A nanobody against a YqcC family protein

The surface that this nanobody covered, on a YqcC family protein from Gammaproteobacteria, was made of a helical face and two neighboring loops. The helical face mixed hydrophobic side chains with an arginine and a glutamate, and both loops contained proline.

The target sequence, possibly one domain of the protein, was: MRRGVRLGELLLDLEAALRKAALWESQPPDPQALASTEPFCIDTLDFCQWLQFVFLPRMHEILDAGLPLPDKCAIAEMAEVHFAAVATSCDSVMQVLRRIDAVVAEKPGFPVRR

The starting nanobody was: QVQLVESGGGLVQAGDSLRLSCAASGLTGSIDAMGWFRQAPGREREFVASILFFNGGTYGTDSVKGRFAISRDNAKNTMYLQMNSLKPEDTAVYYCAAWLGLDVDSEPDYWGQGTQVTVSS

Here is the predicted structure of the unmutated complex.
């Protein structure tokens, strides 16, 4: 509830950080690139394209449909690996991703089925 | 269209660890999440843990929290359940499951055949 609202605000902050860093693209990738079966679409997208065209839409889908948030996720850890492999520093993006991970971890997961 | 095959079950003593594996094959490109359920004799099948593919987010039931960890091999369509500090009440048939969507509260779309885990005191 409040966690979902705060997460929605952080998703907007992530978009703003990507735009400010000139990492936001005006044209989407080819639909086949978005349908990659590899983790993070690593074979077809760079990490910031993945954030813009996969992560953000899928997180908005979860929030808009009222689906349960996971108990934890580690997007910032994944981002650190990717940004270490490139020469570009994206401190503002990393800070928002760390806050997203923190908000996700604040509440228990969805109810247990018996 | 999708086949799920569990492995790694067996007989162990209380306090031991086991790692279960689930290999997915077939038309796996549409899988958005995978997870584990278990069914003890005379009980209904219960949710254990699940993982979302796109962000690695995990869900887990309270009774196994801190003892079991779900993970995925990023290079393979294989999911794992690391079970530590096993207790006799963890004895069950463990089933791998897969969803073709992000709603892991819904009924899974695919099920494995199950692997037996028996924990003796």
């Amino acid at each position: 509830m409040r966690r979902g609202v705060r997460l929605g605000e952080l998703l907007l902050d992530l978009e703003a950080a990507l735009r400010k860093a000139a990492l936001w693209e005006s044209q989407p990738p080819d639909p086949q690139a978005l349908a990659s079966t590899e983790p993070f679409c690593i074979d077809t997208l760079d990490f910031c394209q993945w954030l813009q065209f996969v992560f953000l839409p899928r997180m908005h889908e979860i929030l808009d449909a009222g689906l349960p948030l996971p108990d934890k996720c580690a997007i910032a850890e994944m981002a650190e690996v990717h940004f270490a492999a490139v020469a570009t520093s994206c401190d503002s993006v990393m800070q928002v991703l760390r806050r997203i991970d923190a908000v996700v971890a604040e509440k228990p997961g969805f109810p247990v089925r018996r | 269209q999708v086949q799920l095959v569990e492995s790694g079950g067996g007989l162990v003593q209380a306090g031991d660890s086991l790692r279960l594996s689930c290999a997915a094959s077939g038309l796996t490109g549409s899988i958005d999440a995978m997870g584990w359920f278990r069914q003890a004799p005379g009980r209904e099948r219960e949710f254990v843990a699940s993982i979302l593919f796109f962000n690695g987010g995990t869900y887990g039931t309270d009774s196994v929290k801190g003892r079991f960890a779900i993970s995925r091999d990023n290079a393979k369509n294989t999911m794992y359940l690391q079970m530590n500090s096993l207790k006799p009440e963890d004895t069950a048939v463990y089933y791998c499951a897969a969803w073709l969507g992000l709603d892991v509260d819904s009924e899974p779309d695919y099920w494995g055949q199950g692997t037996q885990v028996t924990v003796s005191s």

Residues are numbered sequentially along each chain, without an antibody numbering scheme. All structures and binding effects described here came from computation, and none was measured.

In the starting model, binder Phe54 in CDR2 lay against target Phe55, Arg58, Met59 and Ile62. Binder Asp32 in CDR1 formed a salt bridge with that same arginine, and Leu102 in CDR3 also rested on it. Binder residues 58 to 60 ran along the target loop from Pro68 to Lys72. A script chose the substitutions, and each variant was built on and compared with the running best, initially the starting design.

The first variant combined G29S in CDR1 with F54A in CDR2 and was computed to be strongly unfavorable. No reliable pose was found for it. Binder Gly29 had only grazed target Thr37, whereas Phe54 had covered a sizeable part of the helical face. A methyl group cannot fill the space of a phenyl ring, so F54A was the likelier cause, although the paired change left this unproven.

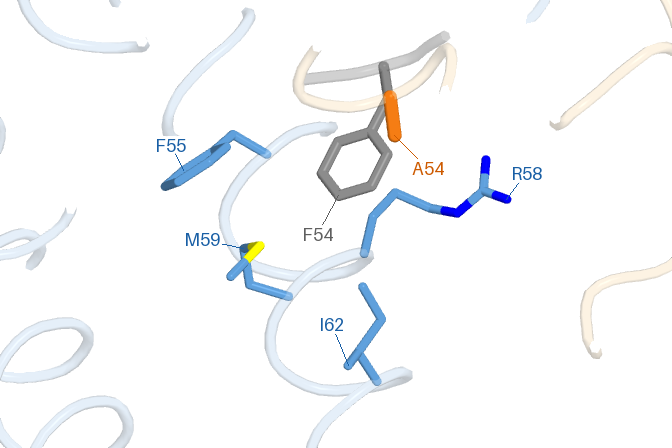
F54A overlaid on the earlier pose near target Phe55, Arg58, Met59 and Ile62, with the old side chain gray, the new one orange and target residues blue. Only one of the repeated predictions is pictured each time, with dashes for its possible hydrogen bonds; some don't hold up in repeat predictions, and the text doesn't count them.

With L102F in CDR3, the modelled interaction got much weaker, and the binder had no dependable placement. Leucine had fitted against target Arg58, Glu61 and Ile62, where the carbon stems of charged residues can serve as nonpolar surface. Phenylalanine is also hydrophobic, but its longer, rigid shape may not have fitted there.

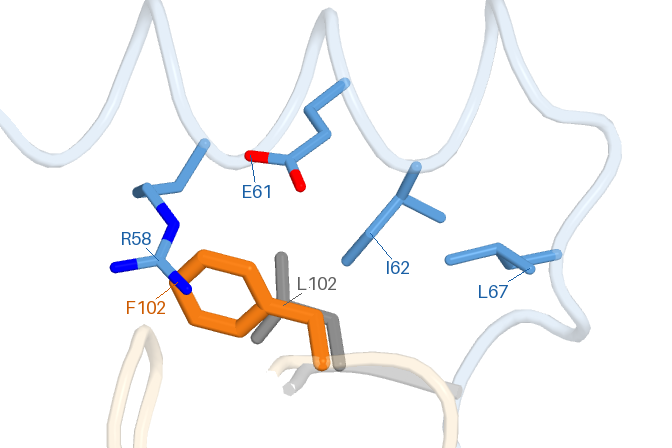
L102F overlaid on the earlier pose beside target Arg58, Glu61, Ile62 and Leu67.

D32N in CDR1 was computed to be highly unfavorable. Binder Asp32 had paired with target Arg58, and with asparagine there the complex could not be modelled with confidence. Asparagine keeps nearly the same shape and can still form hydrogen bonds, so the missing negative charge was the probable cause.

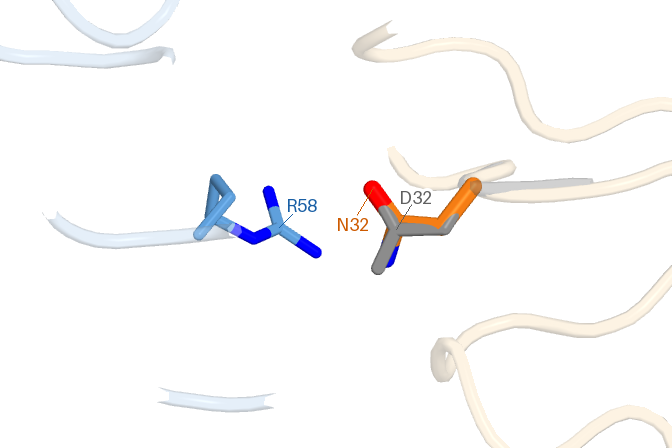
D32N overlaid on the earlier pose next to target Arg58.

The substitution N55F in CDR2 made the modelled interaction stronger. Asparagine had touched target Phe55 and Ile75, while the new ring reached target Trp50, Phe55, Met59, Pro70 and Cys73. These aromatic, sulfur-containing and proline side chains formed a largely nonpolar pocket, which presumably suited a phenyl ring better than a small amide that is costly to strip of water. This variant became the running best.

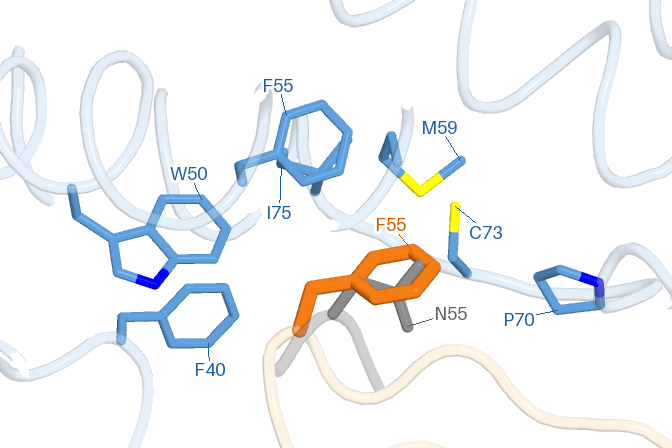
N55F among target Phe40, Trp50, Phe55, Met59, Pro70, Cys73 and Ile75.

Y59H in CDR2 weakened the modelled interaction sharply and left no trustworthy pose. The binder's tyrosine had lain along target Pro68, Leu69 and Pro70. Aromatic rings stack well on proline, and the smaller, more polar histidine probably covered too little of this loop.

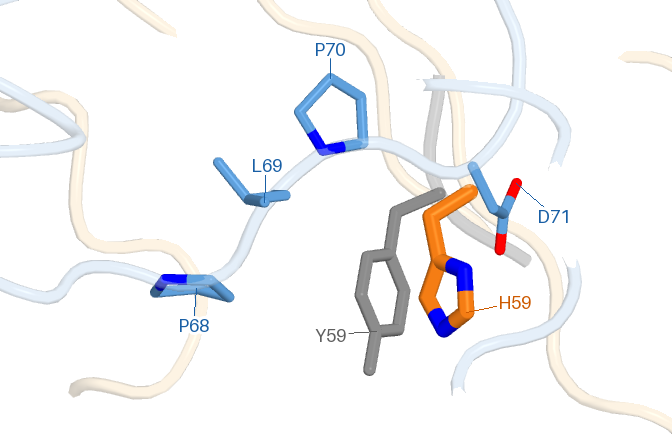
Y59H overlaid on the earlier pose by target Pro68, Leu69, Pro70 and Asp71.

For F54N in CDR2, the computed effect was very unfavorable. The ring that had met target Phe55, Arg58, Met59 and Ile62 was gone, and no convincing binding geometry remained. Because this substitution came alone, it supported the inference from the alanine variant that binder position 54 needed a large nonpolar side chain.

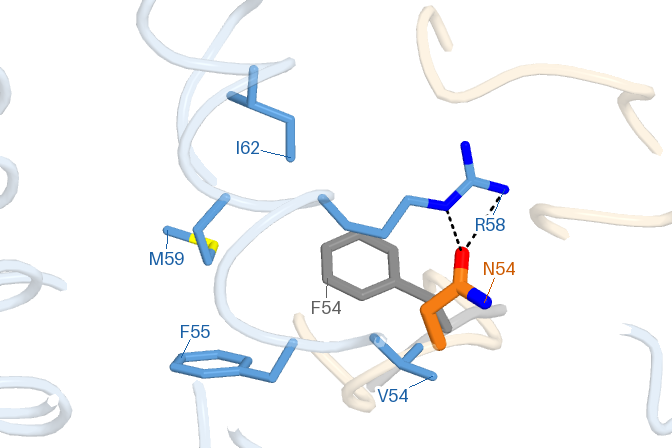
F54N with target Val54, Phe55, Arg58, Met59 and Ile62.

F53L and G56L, made together in CDR2, were computed to be favorable. Binder Phe53 had made no lasting contact, and its replacement only brushed target Pro39. Gly56 had skimmed target Lys72, whereas Leu56 settled against target Pro39 and Phe40. Binder Phe54 also gained a backbone-to-backbone hydrogen bond with target Phe40, though binder Phe55 lost touch with target Pro70. The new hold on the Pro39 loop was a plausible source of the gain, but neither substitution was tested alone. Both were carried into the running best.

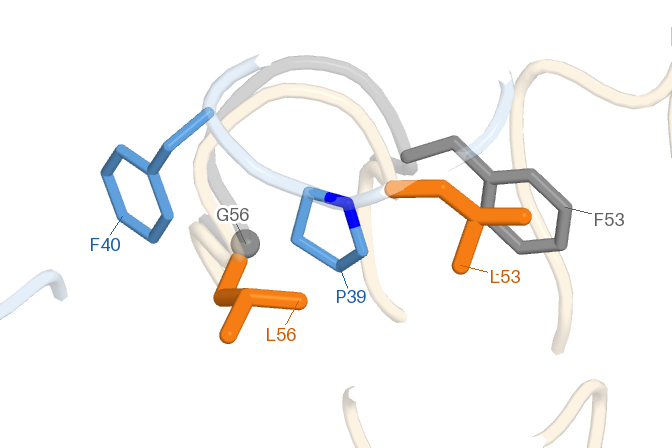
G56L and F53L near target Pro39 and Phe40.

When V104P was made in CDR3, the modelled interaction became far weaker. Proline sat against target Pro68, which valine had scarcely reached, and binder Phe55 regained target Pro70, while binder Asp105 lost its contact with Pro68. This modest exchange did not explain so large a loss.

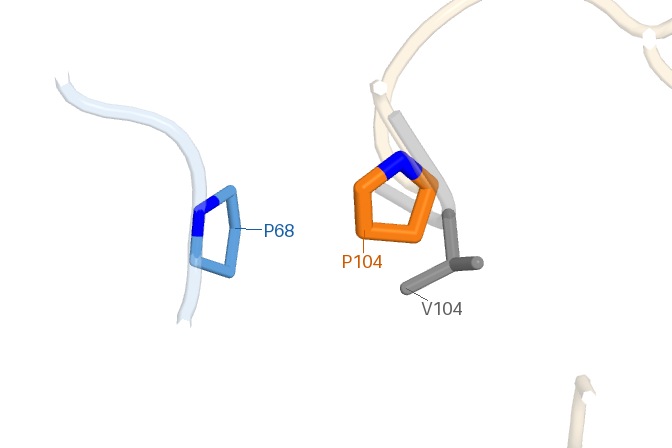
V104P beside target Pro68.

A variant carrying G29S in CDR1 with L100P and V104P in CDR3 gave a stronger modelled interaction. Binder Ser29 rested on target Ala35, where glycine had merely skirted Thr37, and position 100 stayed clear of the target as either leucine or proline. Pro104 again took over from Asp105 at target Pro68. Binder Phe54 exchanged target Ile62 for Val54, binder Phe55 recovered target Pro70, and framework Lys65 formed a salt bridge with target Asp71.

Since V104P alone had been unfavorable, its effect evidently depended on the accompanying changes. Proline restricts the backbone, and two of them may have shaped CDR3 differently from one, but the serine could also have been responsible. All three substitutions entered the running best.

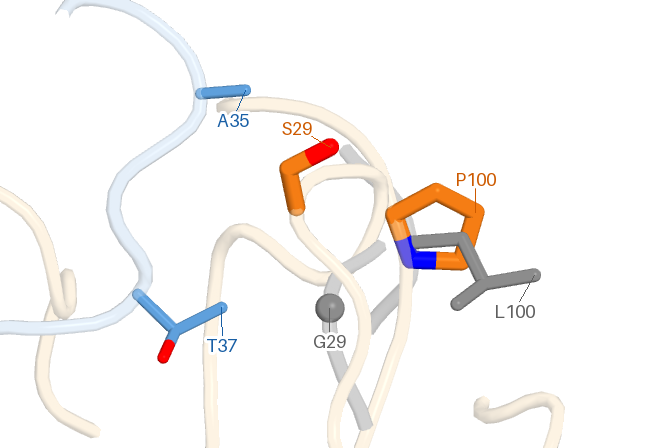
G29S and L100P, shown with target Ala35 and Thr37.

L27F in CDR1 was computed to be unfavorable. Leucine had lightly touched target Thr37, the phenylalanine found no stable partner, and binder Ser29 came away from target Ala35. The bulkier residue may have disturbed the lie of CDR1 without adding any contact in return.

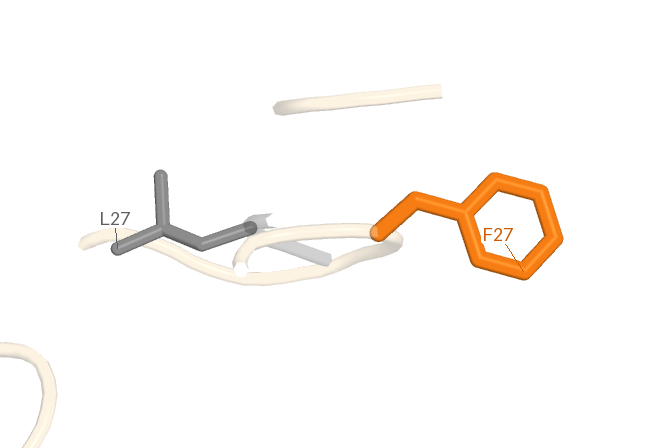
L27F with the old binder overlaid on the new pose and no target residue near enough to be drawn.

The modelled interaction got considerably weaker with G57I and T58W in CDR2 plus D105L in CDR3. Binder Ile57, formerly a glycine with only glancing contacts, took over the backbone hydrogen bonds that Thr58 had made to target Asp71 and Lys72. Trp58 instead bonded to the backbone of target Pro68 and Leu69 and leaned on Leu69 and Pro70, while Leu105 met Pro68. The pose shifted, and although further contacts formed, binder Phe54 lost target Val54 and its hydrogen bond to Phe40, and Ser29 lost target Ala35. The backbone pairing had slipped by one residue, suggesting that the added bulk cost the binder its alignment.

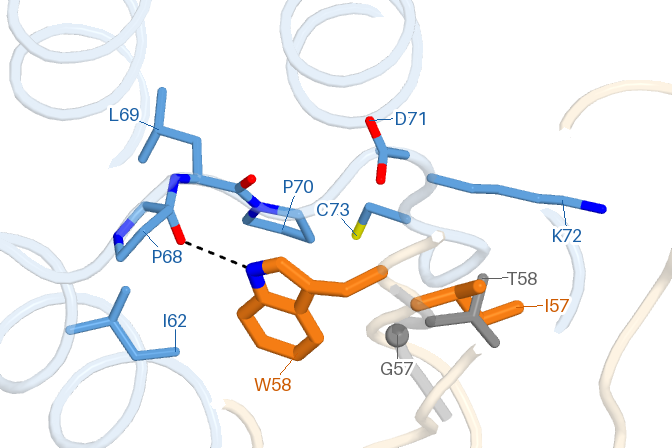
T58W and G57I with target Ile62 and the loop from Pro68 to Cys73.

L27S, L53T and D105M, one in each CDR, were together computed to be markedly unfavorable. The smaller, polar residues at binder positions 27 and 53 gave up the leucines' faint contacts with target Thr37 and Pro39. Met105 reached target Pro68, but binder Pro104 lost it, and Ser29 left target Ala35. Binder Leu52 gained target Pro70, and Phe54 gained target Met59 and Ile62. These mixed changes offered no clear explanation for the size of the loss.

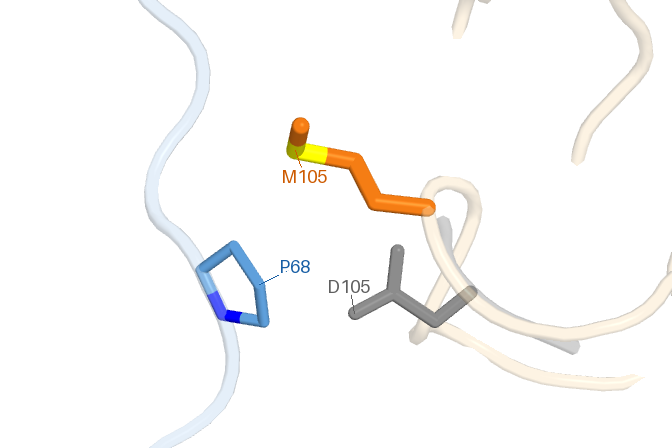
D105M next to target Pro68.

Combining T28I in CDR1, Y59T in CDR2 and D103M in CDR3 left the modelled interaction much weaker. Binder position 28 stayed at the fringe of target Thr37. Tyr59 had covered target Pro68 through Pro70 and hydrogen-bonded to the Pro68 backbone, whereas threonine hardly reached the loop. Met103 loosened the contact that aspartate had made with target Leu67. Binder Ser29 and Pro104 also lost their partners, though Leu52 gained target Pro70. Removal of the tyrosine was a likely contributor, given the earlier result with histidine.

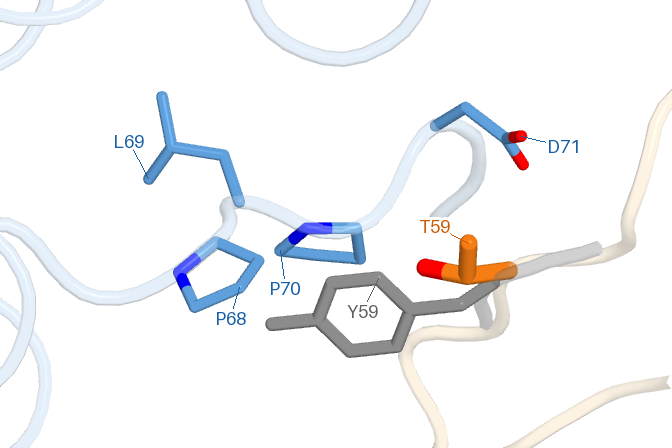
Y59T alongside target Pro68, Leu69, Pro70 and Asp71.

F54Y and Y59Q in CDR2, with L102I in CDR3, were computed to be severely unfavorable, and no credible pose emerged. The substitutions added a hydroxyl to the ring that had faced target Val54, Phe55 and Arg58, removed the ring along target Pro68 through Pro70, and moved the branch point of the side chain beside target Ile62. All three positions had already proved sensitive, so the loss could not be assigned to any one.

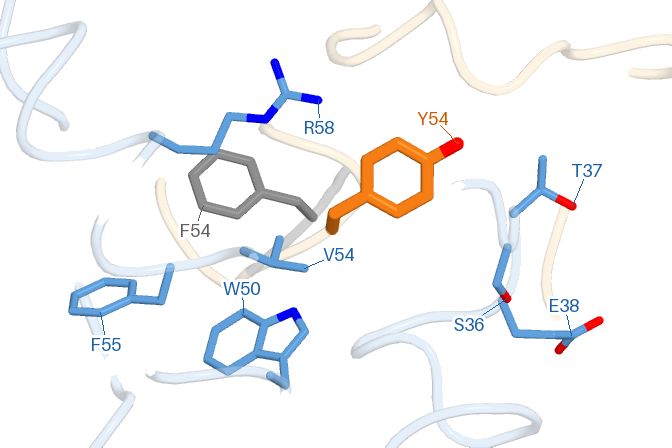
F54Y near target Ser36, Thr37, Glu38, Trp50, Val54, Phe55 and Arg58.

Under T58D in CDR2, the modelled interaction weakened greatly. The aspartate kept the threonine's backbone hydrogen bonds to target Asp71 and Lys72 and touched Lys72, but it put a negative charge close to Asp71. The pose moved, and binder Phe54 lost its hydrogen bond to target Phe40, binder Phe55 lost target Ile75, and Leu56 lost target Pro39. New contacts with target Met59 and Ala74 did not compensate. Repulsion between the two carboxylates was the likely trigger.

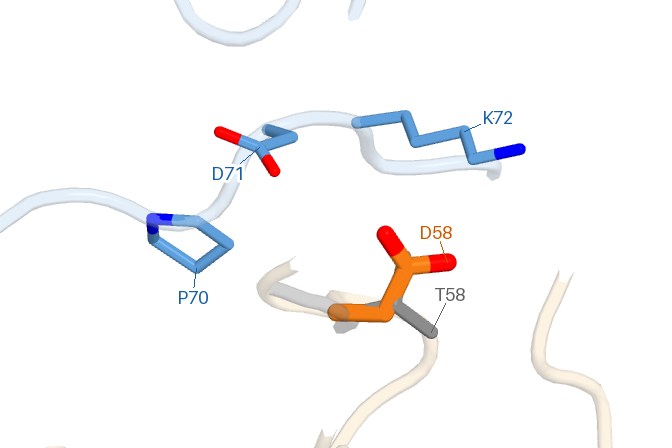
T58D beside target Pro70, Asp71 and Lys72.

F55N, which restored the starting residue in CDR2, was computed to be strongly unfavorable. The binder's phenylalanine had contacted target Trp50, Phe55, Met59, Pro70, Cys73 and Ile75, and asparagine kept only target Phe55. Binder Phe54 picked up target Met59 but lost its hydrogen bond to Phe40, and framework Arg72 lost one to the backbone of target Thr37. Filling the pocket thus appeared to help hold neighboring contacts in place as well.

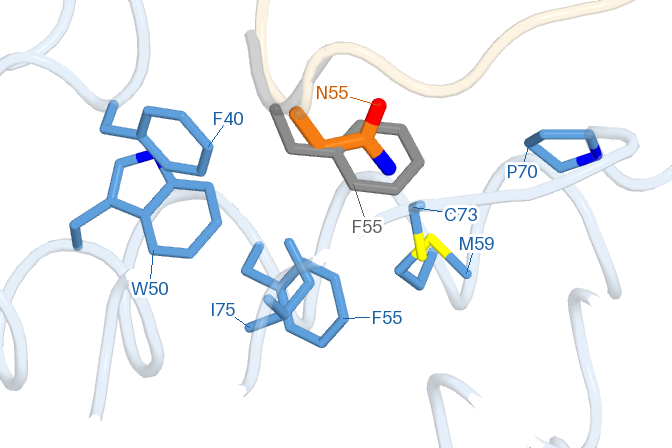
F55N among target Phe40, Trp50, Phe55, Met59, Pro70, Cys73 and Ile75.

The best design overall carried G29S, F53L, N55F, G56L, L100P and V104P. Its interface was modelled with confidence, and its predicted interaction was far stronger than that of the starting nanobody.

Its sequence was: QVQLVESGGGLVQAGDSLRLSCAASGLTSSIDAMGWFRQAPGREREFVASILLFFLGTYGTDSVKGRFAISRDNAKNTMYLQMNSLKPEDTAVYYCAAWPGLDPDSEPDYWGQGTQVTVSS

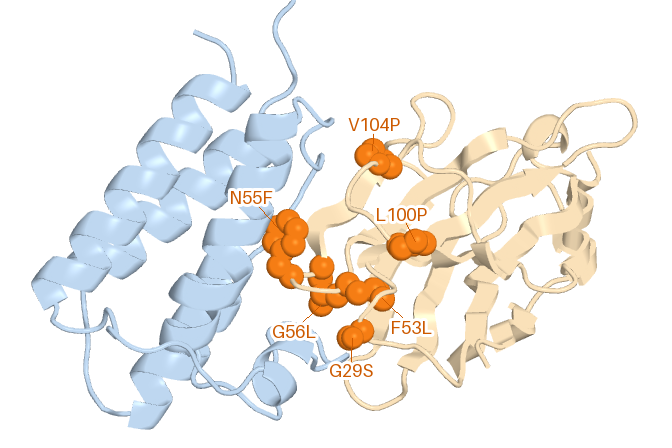
The whole final complex, with the target pale blue, the binder pale orange and side chains that differ from the start as orange spheres.

Against this target, the predictions favored a nonpolar center in CDR2, with phenylalanine at binder position 54 on the helical face and another at 55 in the pocket by target Trp50 and Met59. Around it they favored a negative charge at 32 for target Arg58, leucine at 102 beside target Ile62, and tyrosine at 59 along target Pro68 through Pro70. A small, uncharged threonine at 58 suited the backbone pairing with target Asp71 and Lys72. Leu56, on target Pro39 and Phe40, was supported only together with Leu53, and Ser29, Pro100 and Pro104 only as a set. The predictions argued against small or polar replacements for the aromatic residues at 54, 55 and 59, a neutral residue at 32, phenylalanine at 27 or 102, an acid facing target Asp71, and Pro104 on its own. More tentatively, they also disfavored added bulk at 57 and 58.